A minibinder for the Appavirus head-to-tail stopper

We begin with an 89-residue helical minibinder that lies against its target, the head-to-tail stopper of Appavirus, mainly through its first two helices. None of the binders here has been made or tested, so every structure and every effect on binding is a prediction.

Here is the target: MSDFADIFDDWLTQSVTLRSLLGMTADGPKHADPVPVEDVAVEHARRLVRDSDGREVVSETTLYVPDGKPPFRPGDEVRIGDALATVIRVADFEPFGLFGHKVVNLT

And here is the starting design: SEERDAIELISILKDIVLEEVKEKEEGEEPAIKVFDSAEIIFILTQIFKRFPKNSEIKSRIIEVLELIIKSKPELEKAANSIIKKVKSN

Computed backbone of the complex, before any changes:
Amino acid sequence: MSDFADIFDDWLTQSVTLRSLLGMTADGPKHADPVPVEDVAVEHARRLVRDSDGREVVSETTLYVPDGKPPFRPGDEVRIGDALATVIRVADFEPFGLFGHKVVNLT
Amino acid sequence: SEERDAIELISILKDIVLEEVKEKEEGEEPAIKVFDSAEIIFILTQIFKRFPKNSEIKSRIIEVLELIIKSKPELEKAANSIIKKVKSN
């Protein structure tokens, strides 16, 4: 259960940590060293989305990422505060090219 | 100009939110939207960061946020928080 004010007060700026998926190993997925990504908006809302295999998956968290940030890809690991999540899908939106951004759905 | 393009984008976002207000007032089922209200709020914050001292842009951003409150009262706290930041800058 989240405080309503806490959910919405973080929309203006946040920092998340990205660990890009490098591949699958005998010990499971392997991720790169963490990279901070600034100026990300975080929305905690459940949405039904389609993953890269076309399967419907529940997304618990959505990121809005300005242009010019490191790429997010399905399977990447994202840390938001104390929470750890996995990227389900990424969509690009480019109205006028000036305010383009990515919508990143997380588990 | 980039400022003119930003004003046009805000106008497009306003039209989307106005349609949501009309849908709510008429009791219609929500249509599938190009932009959700949360994404609209994010876009507005990006425009504000780009042009933080432009009084016309600030006024238009506030106008859209107030309309979002009408269509989605659950976003009132978030919208008001941003309105306060825009007004104080």
């Amino acid at each position: 259960m989240s405080d309503f004010a806490d959910i919405f007060d973080d929309w203006l700026t946040q920092s998340v940590t990205l660990r890009s998926l490098l591949g699958m190993t005998a010990d499971g997925p392997k991720h790169a060293d963490p990279v901070p990504v600034e100026d990300v908006a975080v929305e905690h809302a459940r949405r039904l989305v389609r993953d890269s295999d076309g399967r419907e998956v529940v997304s618990e968290t959505t990121l809005y990422v300005p242009d010019g940030k490191p790429p997010f890809r399905p399977g990447d690991e994202v840390r938001i505060g104390d929470a750890l999540a996995t990227v389900i899908r990424v969509a690009d939106f480019e109205p006028f090219g000036l305010f383009g951004h990515k919508v990143v759905n997380l588990t | 100009s980039e400022e003119r393009d930003a004003i046009e984008l805000i106008s497009i976002l306003k039209d989307i939110v106005l349609e949501e207000v009309k849908e709510k007032e008429e009791g219609e089922e929500p249509a599938i939207k190009v932009f959700d209200s949360a994404e609209i709020i994010f876009i507005l914050t990006q425009i504000f960061k780009r042009f933080p001292k432009n009084s016309e842009i600030k006024s238009r951003i506030i106008e859209v946020l107030e309309l979002i409150i009408k269509s989605k009262p659950e976003l009132e706290k978030a919208a008001n928080s941003i309105i306060k930041k825009v007004k104080s800058n």

On helix 1, the binder's E2, A6, L9 and I12 meet a hydrophobic target loop carrying P95, F96, L98 and F99. Helix 2 lays A38, E39 and F42 across the target's strands, around E43, Y64 and H101, while its I41 and T45 reach the target's W11 and L12. The binder's D36 forms a salt bridge with the target's R47, and helix 4 joins in through I82. Each round makes one edit to the best binder so far, which we call the parent sequence, and is judged against it.

1. We start with E39V, on helix 2, where the glutamate rests against the target's Y64 and H101 and hydrogen-bonds to that histidine. The edit is predicted to weaken binding greatly, so we keep the parent sequence. The variant cannot be placed reliably on the target, perhaps because valine is short and its side chain cannot hydrogen-bond.

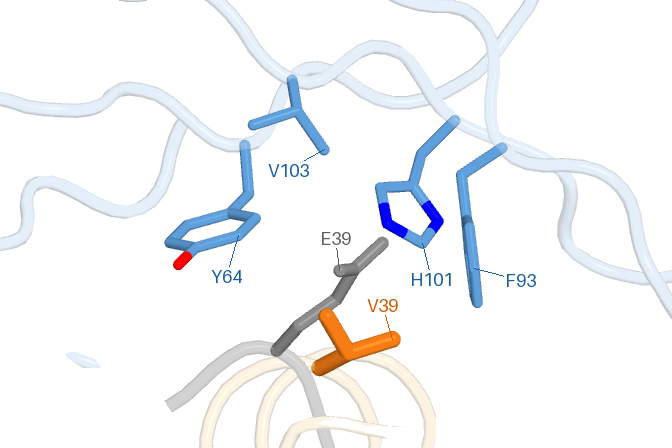
E39V, with the old side chain in gray, the new one in orange, and the target's Y64, F93, H101 and V103 in blue. Throughout, dashed lines are the polar contacts of just the one model drawn; the discussion ignores those that don't recur across predictions.

2. E39W replaces the same glutamate, beside the target's Y64 and H101, with tryptophan. This is a far poorer predicted binder, and we drop it. Again no trustworthy arrangement emerges. Aromatic neighbors might seem to invite a ring, but tryptophan is probably too bulky to reproduce the glutamate's polar contact.

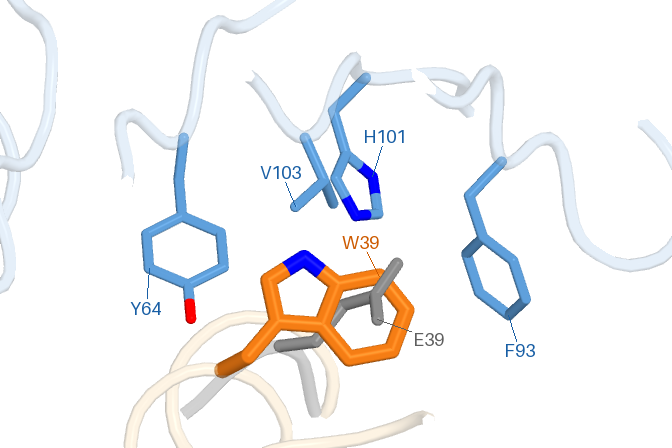
E39W beside the target's Y64, F93, H101 and V103.

3. Further along helix 2, Q46D changes a glutamine that only grazes the target's P66 and F99. It is expected to hurt badly, and Q46 stays. The binder's placement becomes uncertain; a plausible cause is the cost of stripping water from a charged group beside these nonpolar residues.

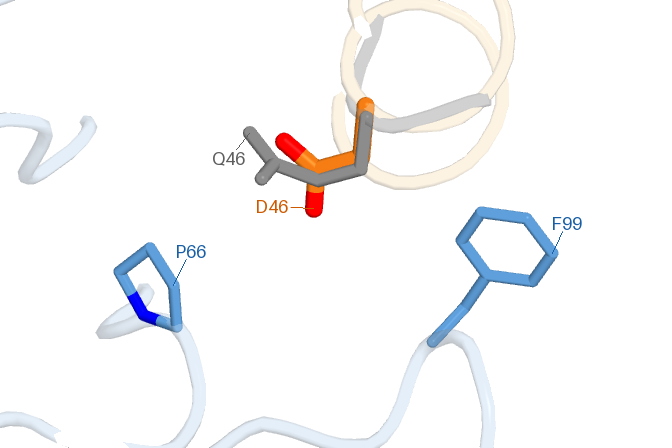
Q46D, overlaid on the parent sequence's pose, with the target's P66 and F99.

4. This round tries Q46L, at that same light contact with the target's P66 and F99. The variant is predicted to bind more tightly and becomes the parent sequence. Leucine settles against F99, and the binder's A38 gains contact with the target's Y64. A hydrophobic side chain likely suits the phenylalanine ring better than an amide does.

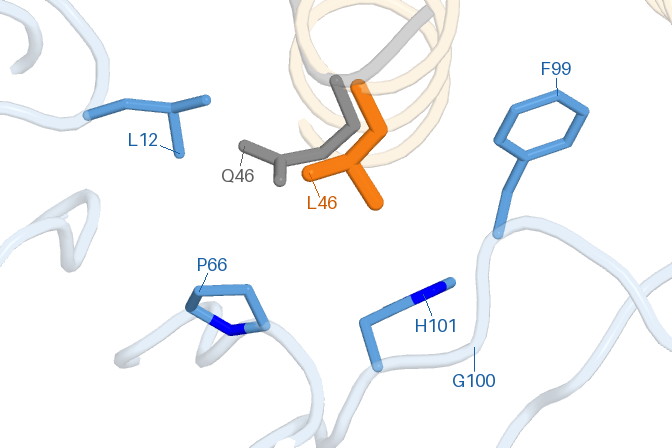
Q46L among the target's L12, P66, F99, G100 and H101.

5. On helix 1, D5L replaces an aspartate that leans on the target's L98. Predicted binding is essentially unchanged, so we keep D5. Leucine touches the same L98 and finds no new partner, which may be why the extra hydrophobicity brings no gain.

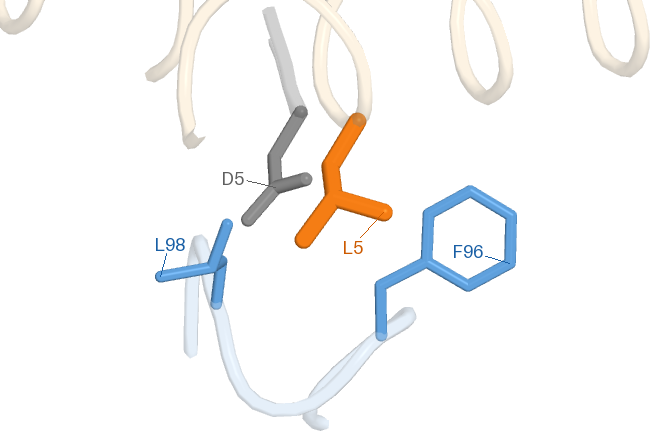
D5L near the target's F96 and L98.

6. With L46 in place, we try E39L. The glutamate now touches the target's F93 as well as Y64 and H101, and still hydrogen-bonds to H101. The edit is expected to hurt severely and is discarded. No dependable complex results, suggesting that nonpolar packing cannot stand in for the hydrogen bond.

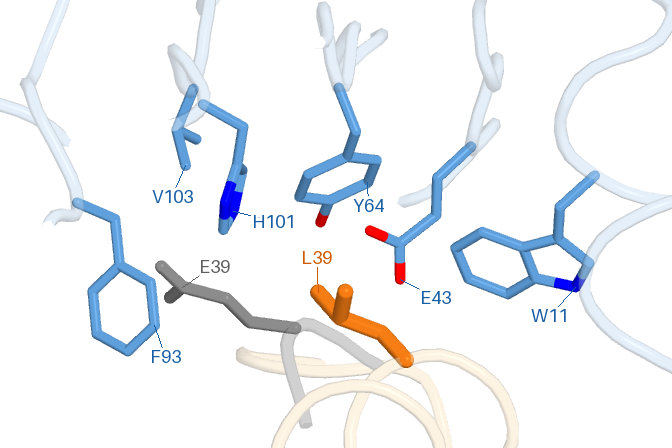
E39L with the target's W11, E43, Y64, F93, H101 and V103.

7. We repeat E39V in the current parent sequence, where the glutamate meets the target's Y64, F93 and H101. Once more the variant is predicted to bind far more weakly, and E39 remains. Its position on the target is unresolved, so L46 apparently cannot compensate for losing the polar side chain.

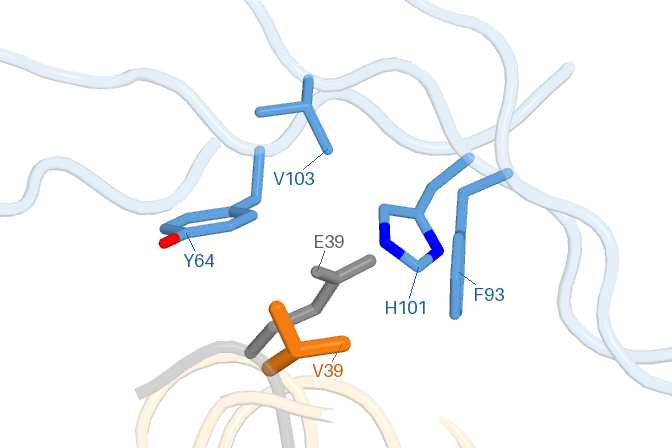
E39V alongside the target's Y64, F93, H101 and V103.

8. In the loop before helix 2, D36A changes the aspartate that pairs with the target's R47. The edit is expected to make little difference, and the parent sequence stands. Alanine hardly reaches R47 and cannot form the salt bridge. That pairing seems to contribute little, as often happens when water competes for the charges.

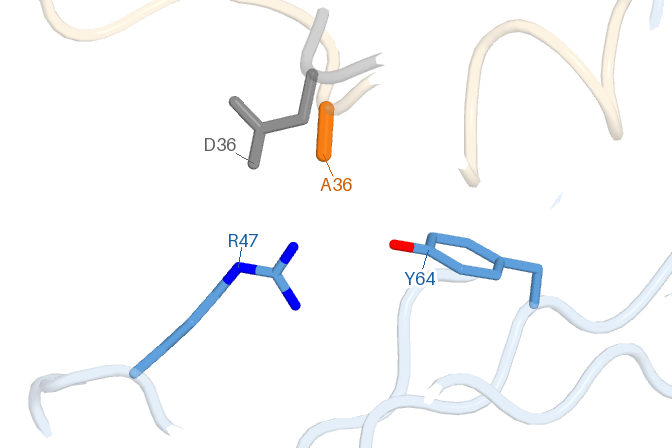
D36A near the target's R47 and Y64.

9. L46Y puts tyrosine in place of the helix 2 leucine that lies against the target's F99. The result is a much poorer predicted binder, so we keep leucine. Yet tyrosine touches both P66 and F99, and hydrogen-bonds to the backbone of the target's G100. These contacts do not explain the loss, though the large, rigid ring may be hard to accommodate.

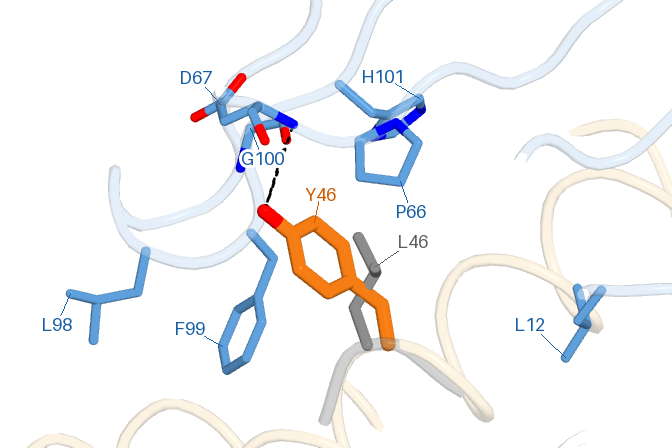
L46Y among the target's L12, P66, D67, L98, F99, G100 and H101.

10. Back on helix 1, A6F enlarges an alanine that touches the target's F99. It is predicted to weaken binding sharply and is not kept. The ring contacts L98 and F99, and the binder's L9 also reaches L98, but the binder's A38 and R50 lose the target's Y64 and F99, respectively. Extra bulk on helix 1 may disturb how helix 2 sits.

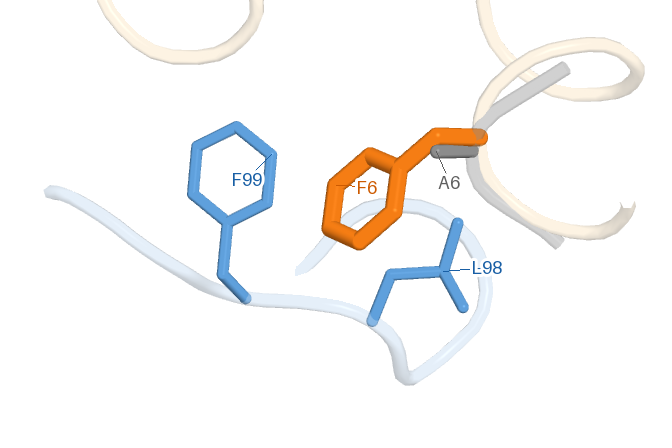
A6F beside the target's L98 and F99.

11. This round makes E8I, also on helix 1, where the glutamate lies along the target's F96. The variant is predicted to bind more weakly, and E8 stays. Isoleucine still touches F96, so the contacts offer no explanation. Possibly a flexible, charged side chain suits this spot on the helix better than a branched, nonpolar one.

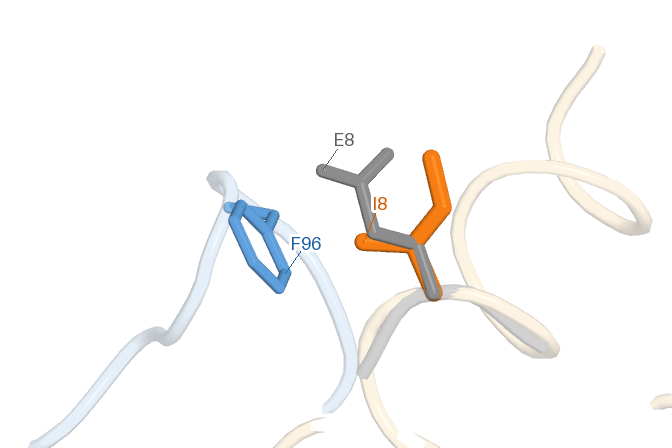
E8I next to the target's F96.

12. On helix 4, I82D replaces an isoleucine that now rests on the target's W11. This edit is expected to hurt, and we set it aside. Aspartate touches the target's I7 and sits close to its negatively charged D10. The binder shifts: its T45 meets the target's F8, its F48 meets F4 and A5, and its A38 leaves Y64. Charge repulsion and lost hydrophobic packing probably both contribute.

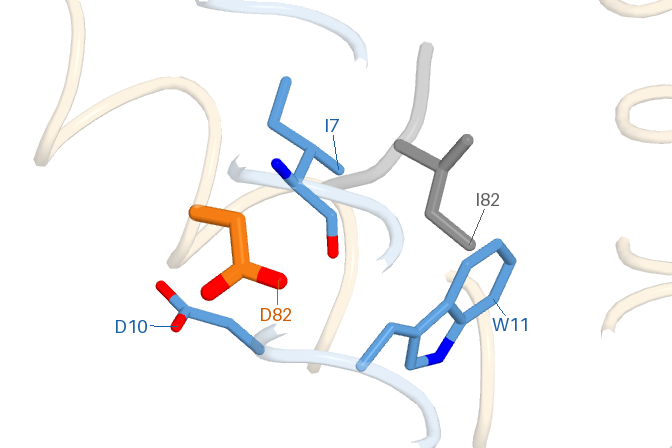
I82D, with the earlier binder overlaid on the new pose, near the target's I7, D10 and W11.

13. K49G changes a helix 2 lysine that contacts the target's L12. We get a poorer predicted binder and retain K49. Glycine only brushes the target's F4. The binder's T45 trades L12 for the target's F8, while its F48 and K85 pick up I7. The likely costs are reduced packing on L12 and glycine's tendency to loosen a helix.

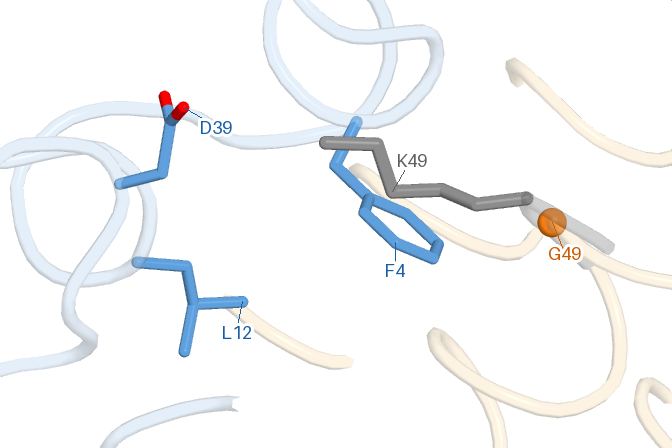
K49G with the target's F4, L12 and D39.

14. In I41Y, tyrosine replaces the helix 2 isoleucine that sits against the target's W11. Binding is predicted to weaken greatly, so the parent sequence holds. Tyrosine contacts the target's F4 and F8 instead, which suggests that the ring does not fit the space isoleucine occupies beside W11.

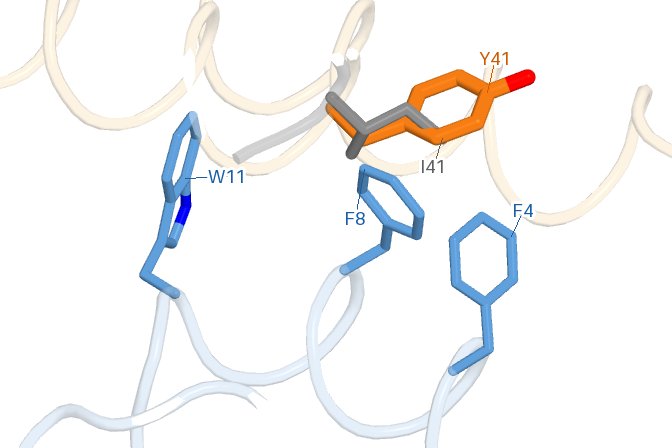
I41Y among the target's F4, F8 and W11.

15. E39Q swaps an acid for its amide at the position that touches the target's Y64 and F93 and hydrogen-bonds to H101. The edit is predicted to strengthen binding, and it joins L46 in the parent sequence. Glutamine keeps the hydrogen bond and lies against Y64, F93 and V103. Elsewhere, the binder's D5 reaches the target's F96, and its L46 reaches H101. Position 39 seems to need glutamate's length and hydrogen bonding, while a neutral group is easier to bury among these rings.

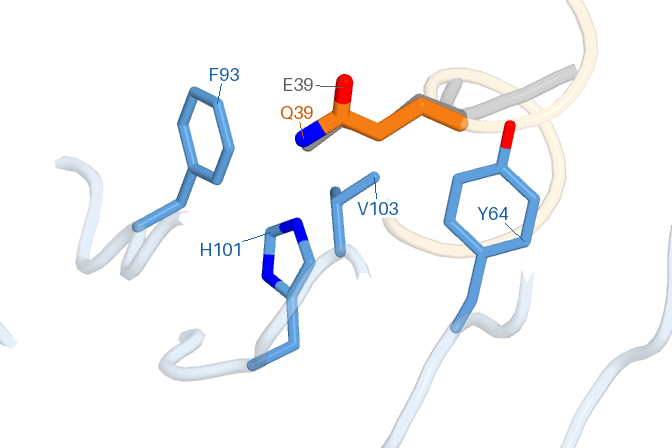
E39Q beside the target's Y64, F93, H101 and V103.

16. One helical turn along, F42M changes a phenylalanine that spans the target's A41, Y64, V65, P66 and H101. The variant is predicted to bind more weakly, and we keep F42. Methionine holds on to Y64, P66 and H101 and adds L12, but loses A41 and V65. A thin, flexible chain probably covers this patch less well than a flat ring.

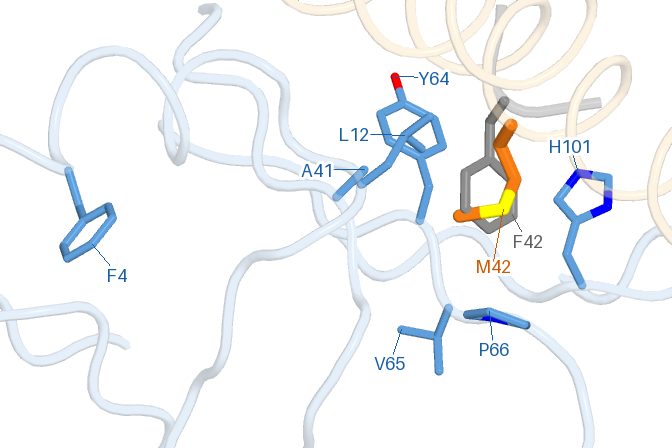
F42M among the target's F4, L12, A41, Y64, V65, P66 and H101.

17. Q39D puts aspartate where glutamine touches the target's Y64, F93 and V103 and hydrogen-bonds to H101. It is expected to hurt a great deal, so Q39 stays. No convincing binding geometry is found. Aspartate is polar, but it is a carbon shorter and restores the charge, so it may fall short of H101 while being costly to bury.

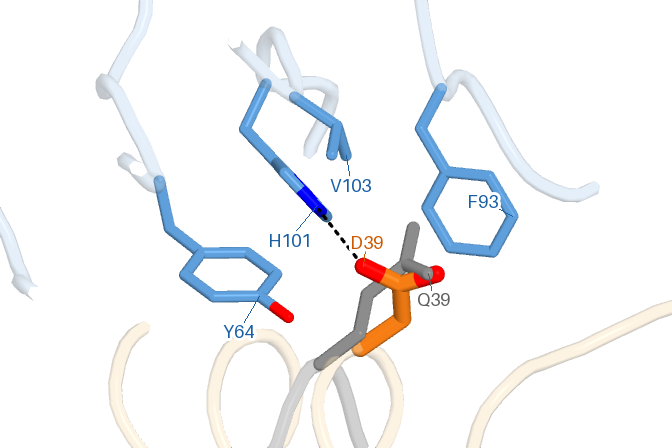
Q39D with the target's Y64, F93, H101 and V103.

The best design is therefore the one from round 15, carrying Q46L and E39Q. It is a far better predicted binder than the starting design, and its interface is modelled with confidence.

Here is its sequence: SEERDAIELISILKDIVLEEVKEKEEGEEPAIKVFDSAQIIFILTLIFKRFPKNSEIKSRIIEVLELIIKSKPELEKAANSIIKKVKSN

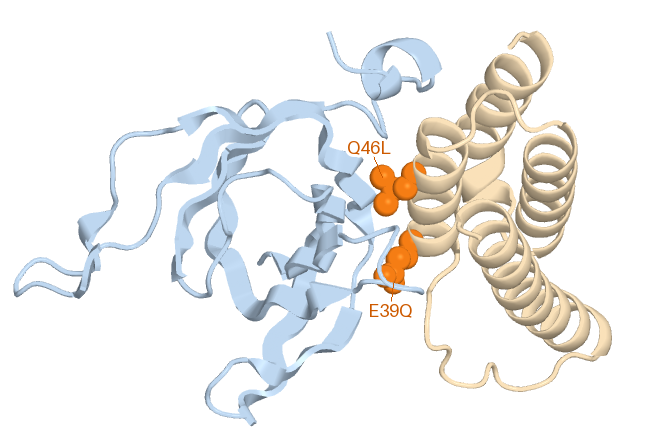
The final complex, with the target in pale blue, the binder in pale orange, and the edited side chains Q39 and L46 as orange spheres.

So what does this target want? The predictions favor an interface built around the binder's helix 2. Position 39 needs a polar side chain long enough to hydrogen-bond to the target's H101, preferably neutral glutamine; valine, leucine, tryptophan and aspartate are all expected to hurt badly. Position 42 favors phenylalanine over methionine on the strands around the target's Y64. Position 46 favors leucine, a medium-sized hydrophobic residue, against the target's F99, and disfavors both aspartate and tyrosine.

Around that center, the predictions favor keeping the binder's A6 small beside the target's F99, its I82 hydrophobic, and its E8, I41 and K49 as they are. The binder's D5 and its D36 salt bridge appear less important, each on the evidence of a single edit. The things to avoid are large rings at binder positions 6, 41 and 46, glycine at 49, and a negative charge near the target's D10.